# Fitting a nanobody to a molluscan glutaredoxin

A protein surface that mixes oily side chains, charges and exposed backbone asks a binder to cover the nonpolar parts without leaving polar groups short of partners. That was the problem posed by a site spanning helices, strands and loops on mitochondrial glutaredoxin-2 from a mollusc.

Target sequence: MGGQPSVLDKPEASFIKAAVAENCVVVFSKTSCPYCHSTKKLFQDLGVQPQVYELNQRSDGEAIQDVLSEMTGARTVPRVFVNGQCIGGNSDTQSLHKSGKLLQLIQQCSN

Starting nanobody: QVQLVESGGGLVQAGGSLRLSCAASGFTFEFFRMAWFRRAPGKEREFVAAIEGYKGRTYYTDSVKGRFTISRDHAKNTVSLQMNSLRPEDTAVYYCARQEIDGIGDEPEDYTYWGQGTRVTVSA

Computed backbone of the complex, before any changes:
Amino acid sequence: MGGQPSVLDKPEASFIKAAVAENCVVVFSKTSCPYCHSTKKLFQDLGVQPQVYELNQRSDGEAIQDVLSEMTGARTVPRVFVNGQCIGGNSDTQSLHKSGKLLQLIQQCSN
Amino acid sequence: QVQLVESGGGLVQAGGSLRLSCAASGFTFEFFRMAWFRRAPGKEREFVAAIEGYKGRTYYTDSVKGRFTISRDHAKNTVSLQMNSLRPEDTAVYYCARQEIDGIGDEPEDYTYWGQGTRVTVSA
Repeated sequence: MGGQPSVLDKPEASFIKAAVAENCVVVFSKTSCPYCHSTKKLFQDLGVQPQVYELNQRSDGEAIQDVLSEMTGARTVPRVFVNGQCIGGNSDTQSLHKSGKLLQLIQQCSN
Repeated sequence: QVQLVESGGGLVQAGGSLRLSCAASGFTFEFFRMAWFRRAPGKEREFVAAIEGYKGRTYYTDSVKGRFTISRDHAKNTVSLQMNSLRPEDTAVYYCARQEIDGIGDEPEDYTYWGQGTRVTVSA
């Protein structure tokens, strides 16, 4: 197998996996992004403090964003994870909240 | 772009085995529940089996427990369904799906990306 290494072998993949494993809610974000602000505000209104990674403030931010794209199929921010699962971006997060399913997923982190 | 392609369907006698495969492209499995659903003639899609992306925990509908095994291969980016002790009532088109988190994962509405299906026919 002389091809390109798997995305799963990249150090950014290990970082993302660890972050998602260690925290109930993870938001990959950029500080100037209005949709990222909306997502963080939603969790704040629920009384939940997400682990936030501001990719534009990190030297490895673009590499992380590229690996997020390869792992999830989308490069956009926010990229949101709850209880180890990718739930999408701001519109996906807002939709889960409106249906009551977001709080159910968050509560599963205590189990 | 996210794509799912099923293979491995066919005609088999009751008591036989088949192995279905779902090749995924455009993503990797770490953060997504993957599932198999089936649609028998004249019926709605029903849940068969799922595997969690993060923990790899597996779930099965009662009628297939002990006979079917879901698994995944990260190197090949495939999800498989090993079907043993097949019965005529297992005859269906089998679909692979990726869950977007919108529920508990055993309803078709909880899945956004679907394959086109692979047909399994189990003769008496």

Nothing was measured in a laboratory: every structure and outcome here was computed. Each mutant was made from, and compared with, the baseline, meaning the best design up to that point. Numbering is sequential along each chain, and residues belong to the nanobody unless marked as the target's.

## F31N and F32Q

In CDR1, F31 lay against target I16, K17, V20, M71, F81 and C86, sharing a backbone hydrogen bond with the last, while F32 touched target T72 and C86. Replacing both rings with amides was predicted to weaken binding. No reliable pose emerged. Polar groups probably suited this oily patch poorly, though the two effects could not be separated.

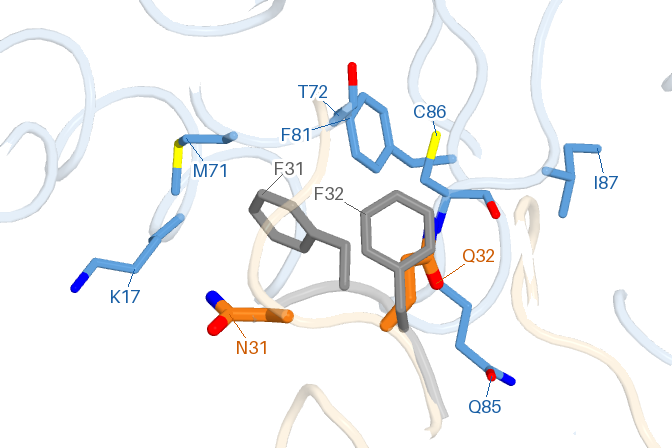
F31N and F32Q overlaid on the earlier pose near target M71, T72, F81 and C86, with old side chains gray, new ones orange and target residues blue. In every panel, a dashed line is a polar contact in that particular model; a bond that most other predictions lack is treated as absent in the text.

## T28S, D102P and I104E

T28 in CDR1 formed a backbone hydrogen bond with target M71. In CDR3, D102 touched target L96 and hydrogen-bonded through its backbone to target K101, while I104 had no steady partner. Predicted affinity rose, and all three substitutions entered the baseline.

S28 kept the backbone bond, P102 rested on target Q85, I87 and L105, and E104 made a salt bridge and a backbone hydrogen bond to target K101. Elsewhere, E30 paired with target K17 and F31 lost some packing. Both nonpolar coverage and charge pairing may have helped.

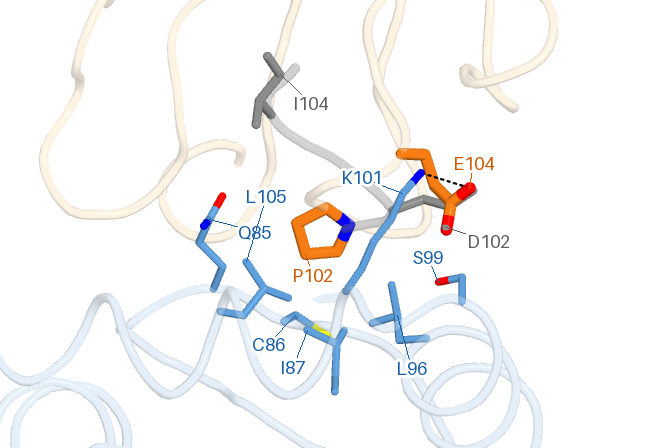
D102P and I104E beside target I87, L96, K101 and L105.

## R33Y

R33 in CDR1 only grazed target Q85. The tyrosine mutant underperformed in silico. Its ring packed against that glutamine, and D110 replaced E104 as the salt-bridge partner of target K101. These contacts did not clearly explain the decline.

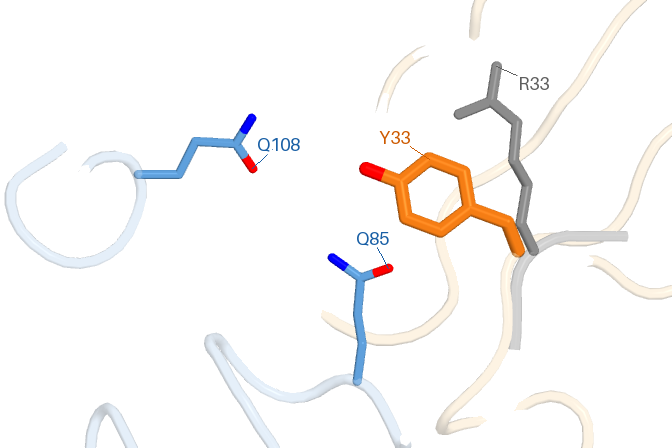
R33Y near target Q85 and Q108.

## M34I

M34 in CDR1 had no lasting contact with the target. Predicted binding stayed about level with isoleucine, which likewise found no partner, so methionine remained.

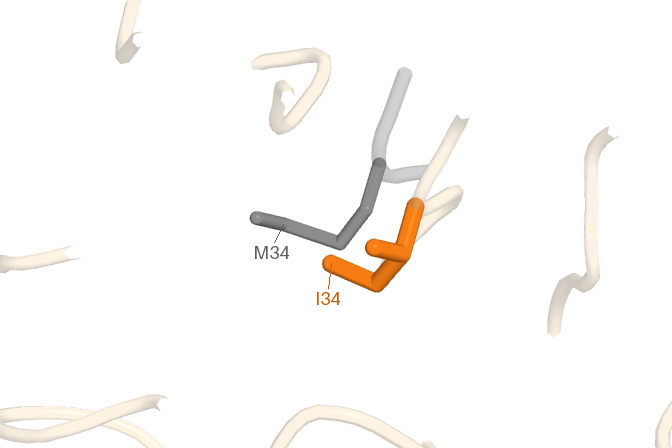
M34I, with no target residue close enough to draw.

## Y54F

Y54 in CDR2 leaned on target A21, N83 and G84. Removing its hydroxyl left predicted affinity essentially unchanged. Phenylalanine still covered target A21 and G84, suggesting that the hydroxyl contributed little. The baseline kept tyrosine.

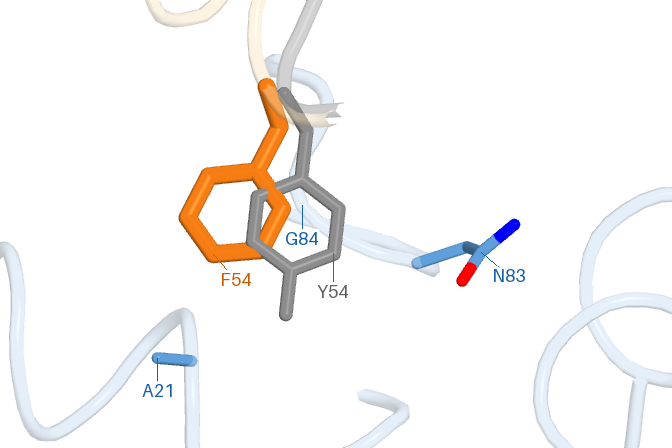
Y54F beside target A21, N83 and G84.

## S28V, E100M and I101K

S28 contacted target M71. In CDR3, E100 sat near the like-charged target D92, and I101 touched target L96. The mutant performed much like the baseline in silico and was not kept. V28 preserved serine's contacts, M100 brushed target I87, and the new lysine skimmed target S95 and L96. Relief of repulsion may have offset other losses.

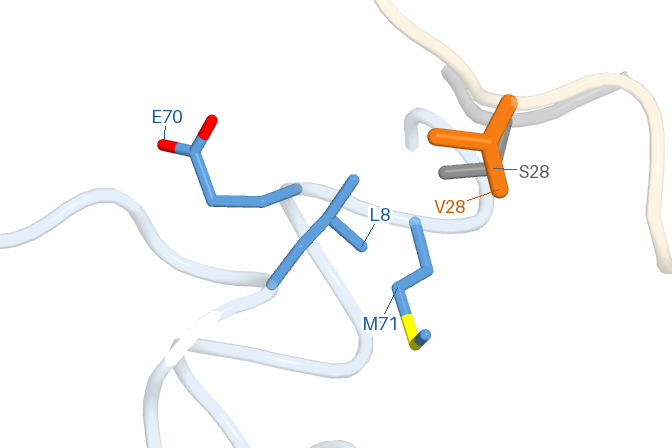
S28V near target L8, E70 and M71.

## R33Y and G103T

R33 lay at the edge of target Q85, and the backbone of G103 in CDR3 hydrogen-bonded to target K101. Together the substitutions were predicted to diminish binding, and the complex could not be placed with confidence. Since R33Y had been unfavorable alone, the loss could not be pinned on threonine.

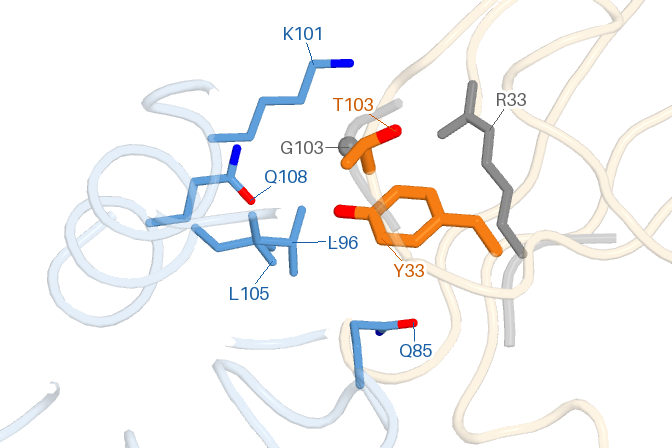
R33Y and G103T with target Q85, L96 and K101.

## F29V

F29 in CDR1 made no steady contact with the target. With valine, predicted affinity rose sharply, and this mutant became the baseline.

V29 also had no target partner. Y54 gained a backbone hydrogen bond with target G84, while F27 left target T72 and I101 left target L96. The smaller side chain may have let the loop settle differently, but the contacts alone did not explain so large a gain.

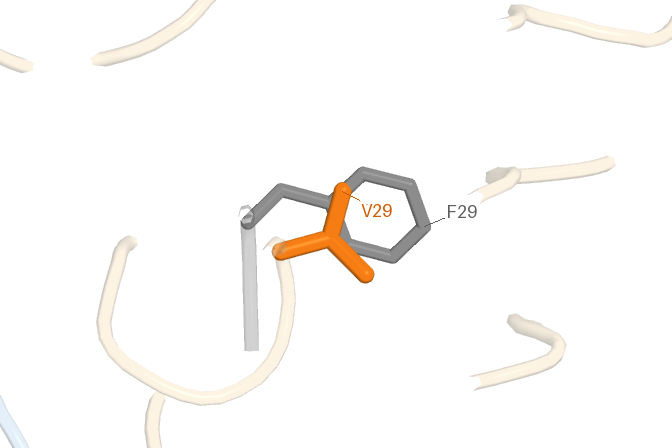
F29V, with no target residue near enough to show.

## G103I

G103 now only brushed target K101. Isoleucine made little difference to predicted binding and was not adopted. It packed against that lysine, and I101 reached target D92 and L96, but E104 lost its salt bridge, perhaps an even trade.

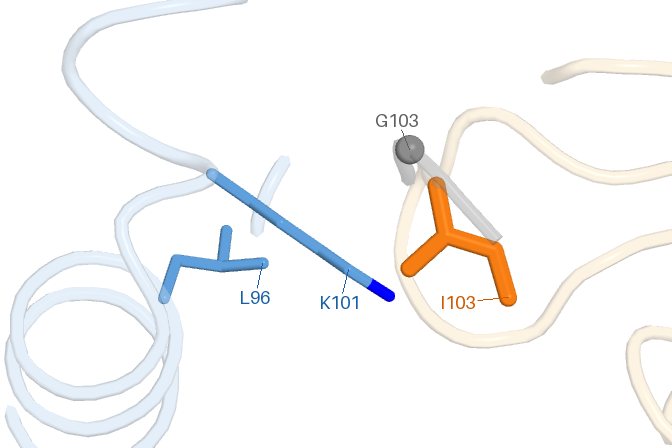
G103I beside target L96 and K101.

## F32H

F32 rested on target T72 and C86. Histidine was predicted to weaken binding greatly. It scarcely reached target C86, and Y54 lost its backbone bond to target G84. Aromaticity alone was apparently insufficient, and the site seemed to need the larger, less polar ring.

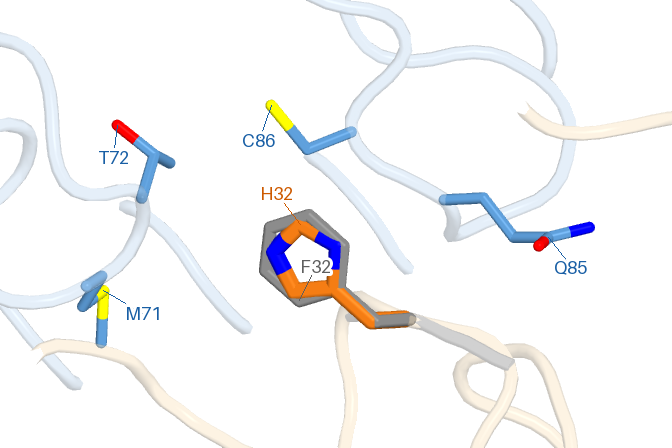
F32H near target M71, T72, Q85 and C86.

## R57G

R57 in CDR2 donated a hydrogen bond to the backbone of target N111, the chain's last residue. Predicted affinity fell with glycine, which made no steady contact. Losing that bond was a likely cause, although added loop flexibility could also have mattered.

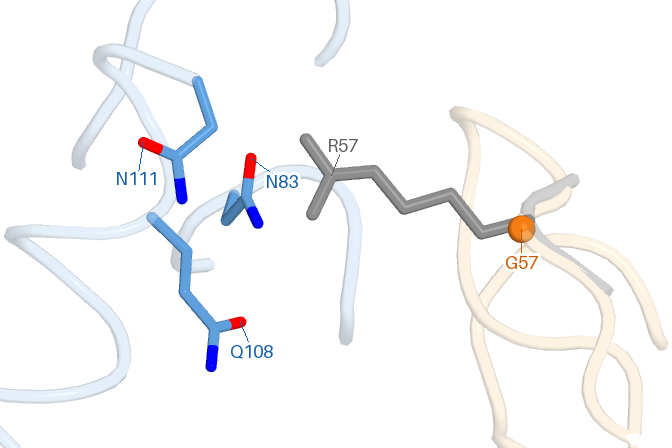
R57G with target N83, Q108 and N111.

## P102F

P102 sat against target I87 and L105. Phenylalanine underperformed in silico. It kept both contacts and added target L96, but Y54 came away from target G84. Proline's compact shape and restrained backbone probably mattered more than extra nonpolar surface.

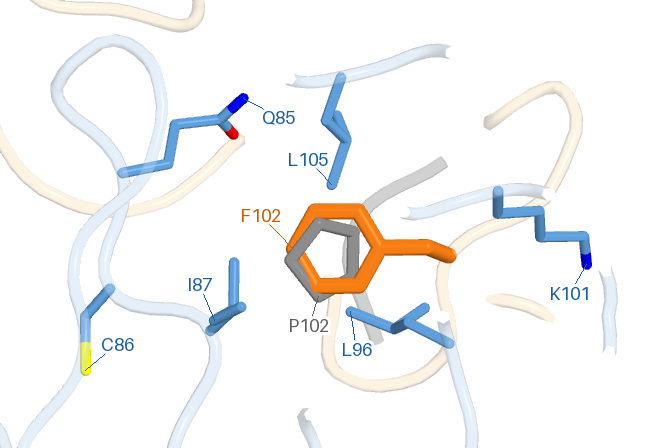
P102F among target I87, L96 and L105.

## S28F

S28 touched target M71 and shared a backbone hydrogen bond with it. Predicted affinity held roughly steady, so serine stayed. The ring reached target V7, L8 and K17 with the bond intact, but E30 lost packing on target K17 and Y54 left target G84. The gains and losses may have cancelled.

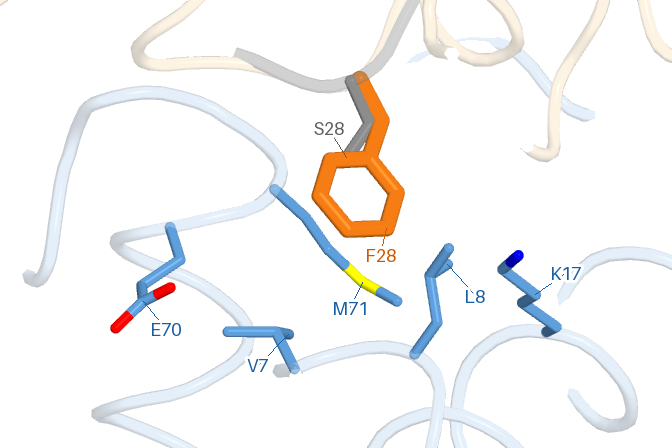
S28F beside target V7, L8, K17 and M71.

## R57M and P102D

R57 bonded to the backbone of target N111, and P102 covered target I87 and L105. This pair was predicted to diminish binding severely. M57 had no stable partner, D102 barely reached target L96 and K101, and both the Y54 backbone bond and the E104 salt bridge disappeared. Removing a hydrogen bond and placing a charge by an oily patch could each have contributed.

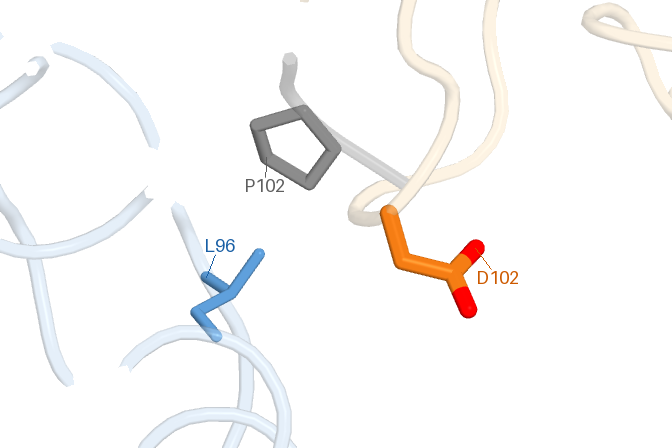
P102D near target L96, with the old binder overlaid on the new pose.

## S28I and G103T

S28 held target M71, while G103 lightly touched target K101. The two substitutions were predicted to boost binding, and both were carried forward.

I28 retained the backbone bond and added packing on target L8, and the backbone of T103 hydrogen-bonded to target K101. F27 and F31 regained target T72 and I16, respectively. These branched side chains may have improved packing or steadied their loops, but neither was tested alone.

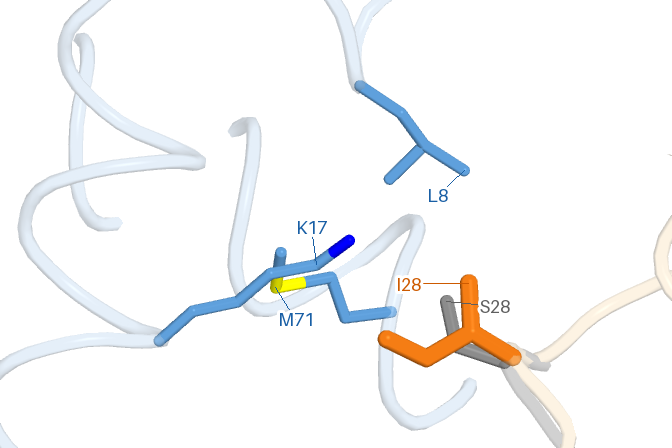
S28I beside target L8, K17 and M71.

## I28V, I101V and P102G

I28 contacted target L8 and M71, I101 target D92 and L96, and P102 target I87 and L105. Predicted affinity fell when all three were shortened. V28 kept the same partners, V101 lay on target I87, G88 and D92, and G102 exchanged proline's packing for a backbone bond to target S95. Loss of the rigid ring was a plausible cause, though it was not isolated.

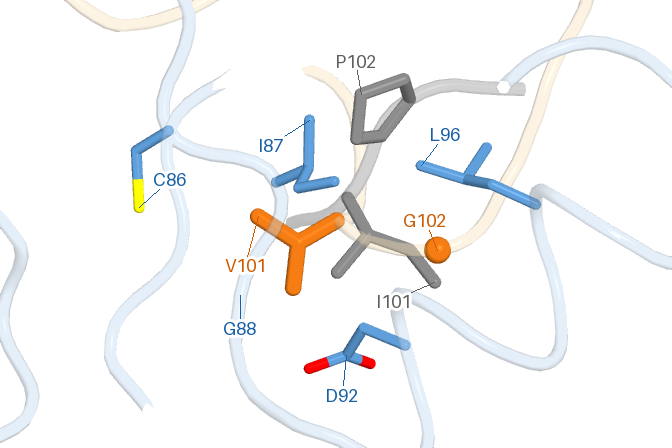
I101V and P102G near target I87, G88, D92 and L96, with the old binder overlaid on the new pose.

## The final design and what the target favored

The best design was the S28I and G103T mutant, which differed from the start by T28I, F29V, D102P, G103T and I104E. It far outperformed the starting nanobody in silico, and its interface was predicted with confidence.

Final nanobody: QVQLVESGGGLVQAGGSLRLSCAASGFIVEFFRMAWFRRAPGKEREFVAAIEGYKGRTYYTDSVKGRFTISRDHAKNTVSLQMNSLRPEDTAVYYCARQEIPTEGDEPEDYTYWGQGTRVTVSA

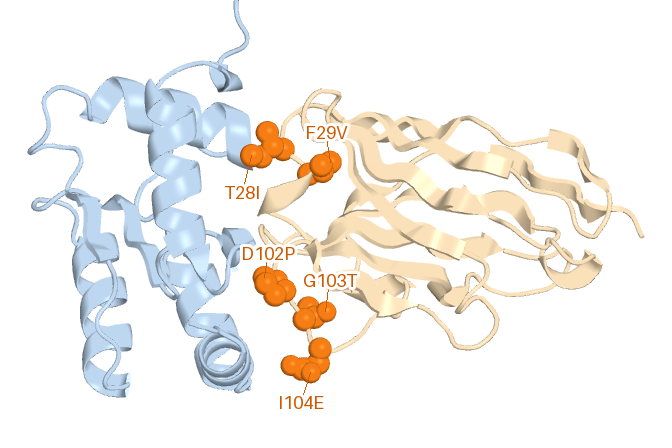
The whole final complex, with the target pale blue, the binder pale orange and side chains that differ from the start as orange spheres.

The predictions favored a nonpolar CDR1 core, with F31 against target I16, V20, M71 and F81, and F32 against target T72 and C86. Backbone hydrogen bonds from positions 28, 31 and 54 framed it. Position 28 tolerated varied side chains, and position 54 accepted tyrosine or phenylalanine. At position 29, valine was strongly preferred to phenylalanine despite making no steady contact.

In CDR3, the best predictions placed a compact proline at 102 over target I87 and L105, with the backbone of T103 bonded to target K101. The E104 salt bridge seemed dispensable, since several mutants lost it without a net penalty. Arginine was worth retaining at 33 and 57.

The predictions argued against polar replacements for the F31 and F32 pair and against a bulky ring at 102. Less certainly, because other substitutions accompanied them, they also disfavored aspartate or glycine at 102.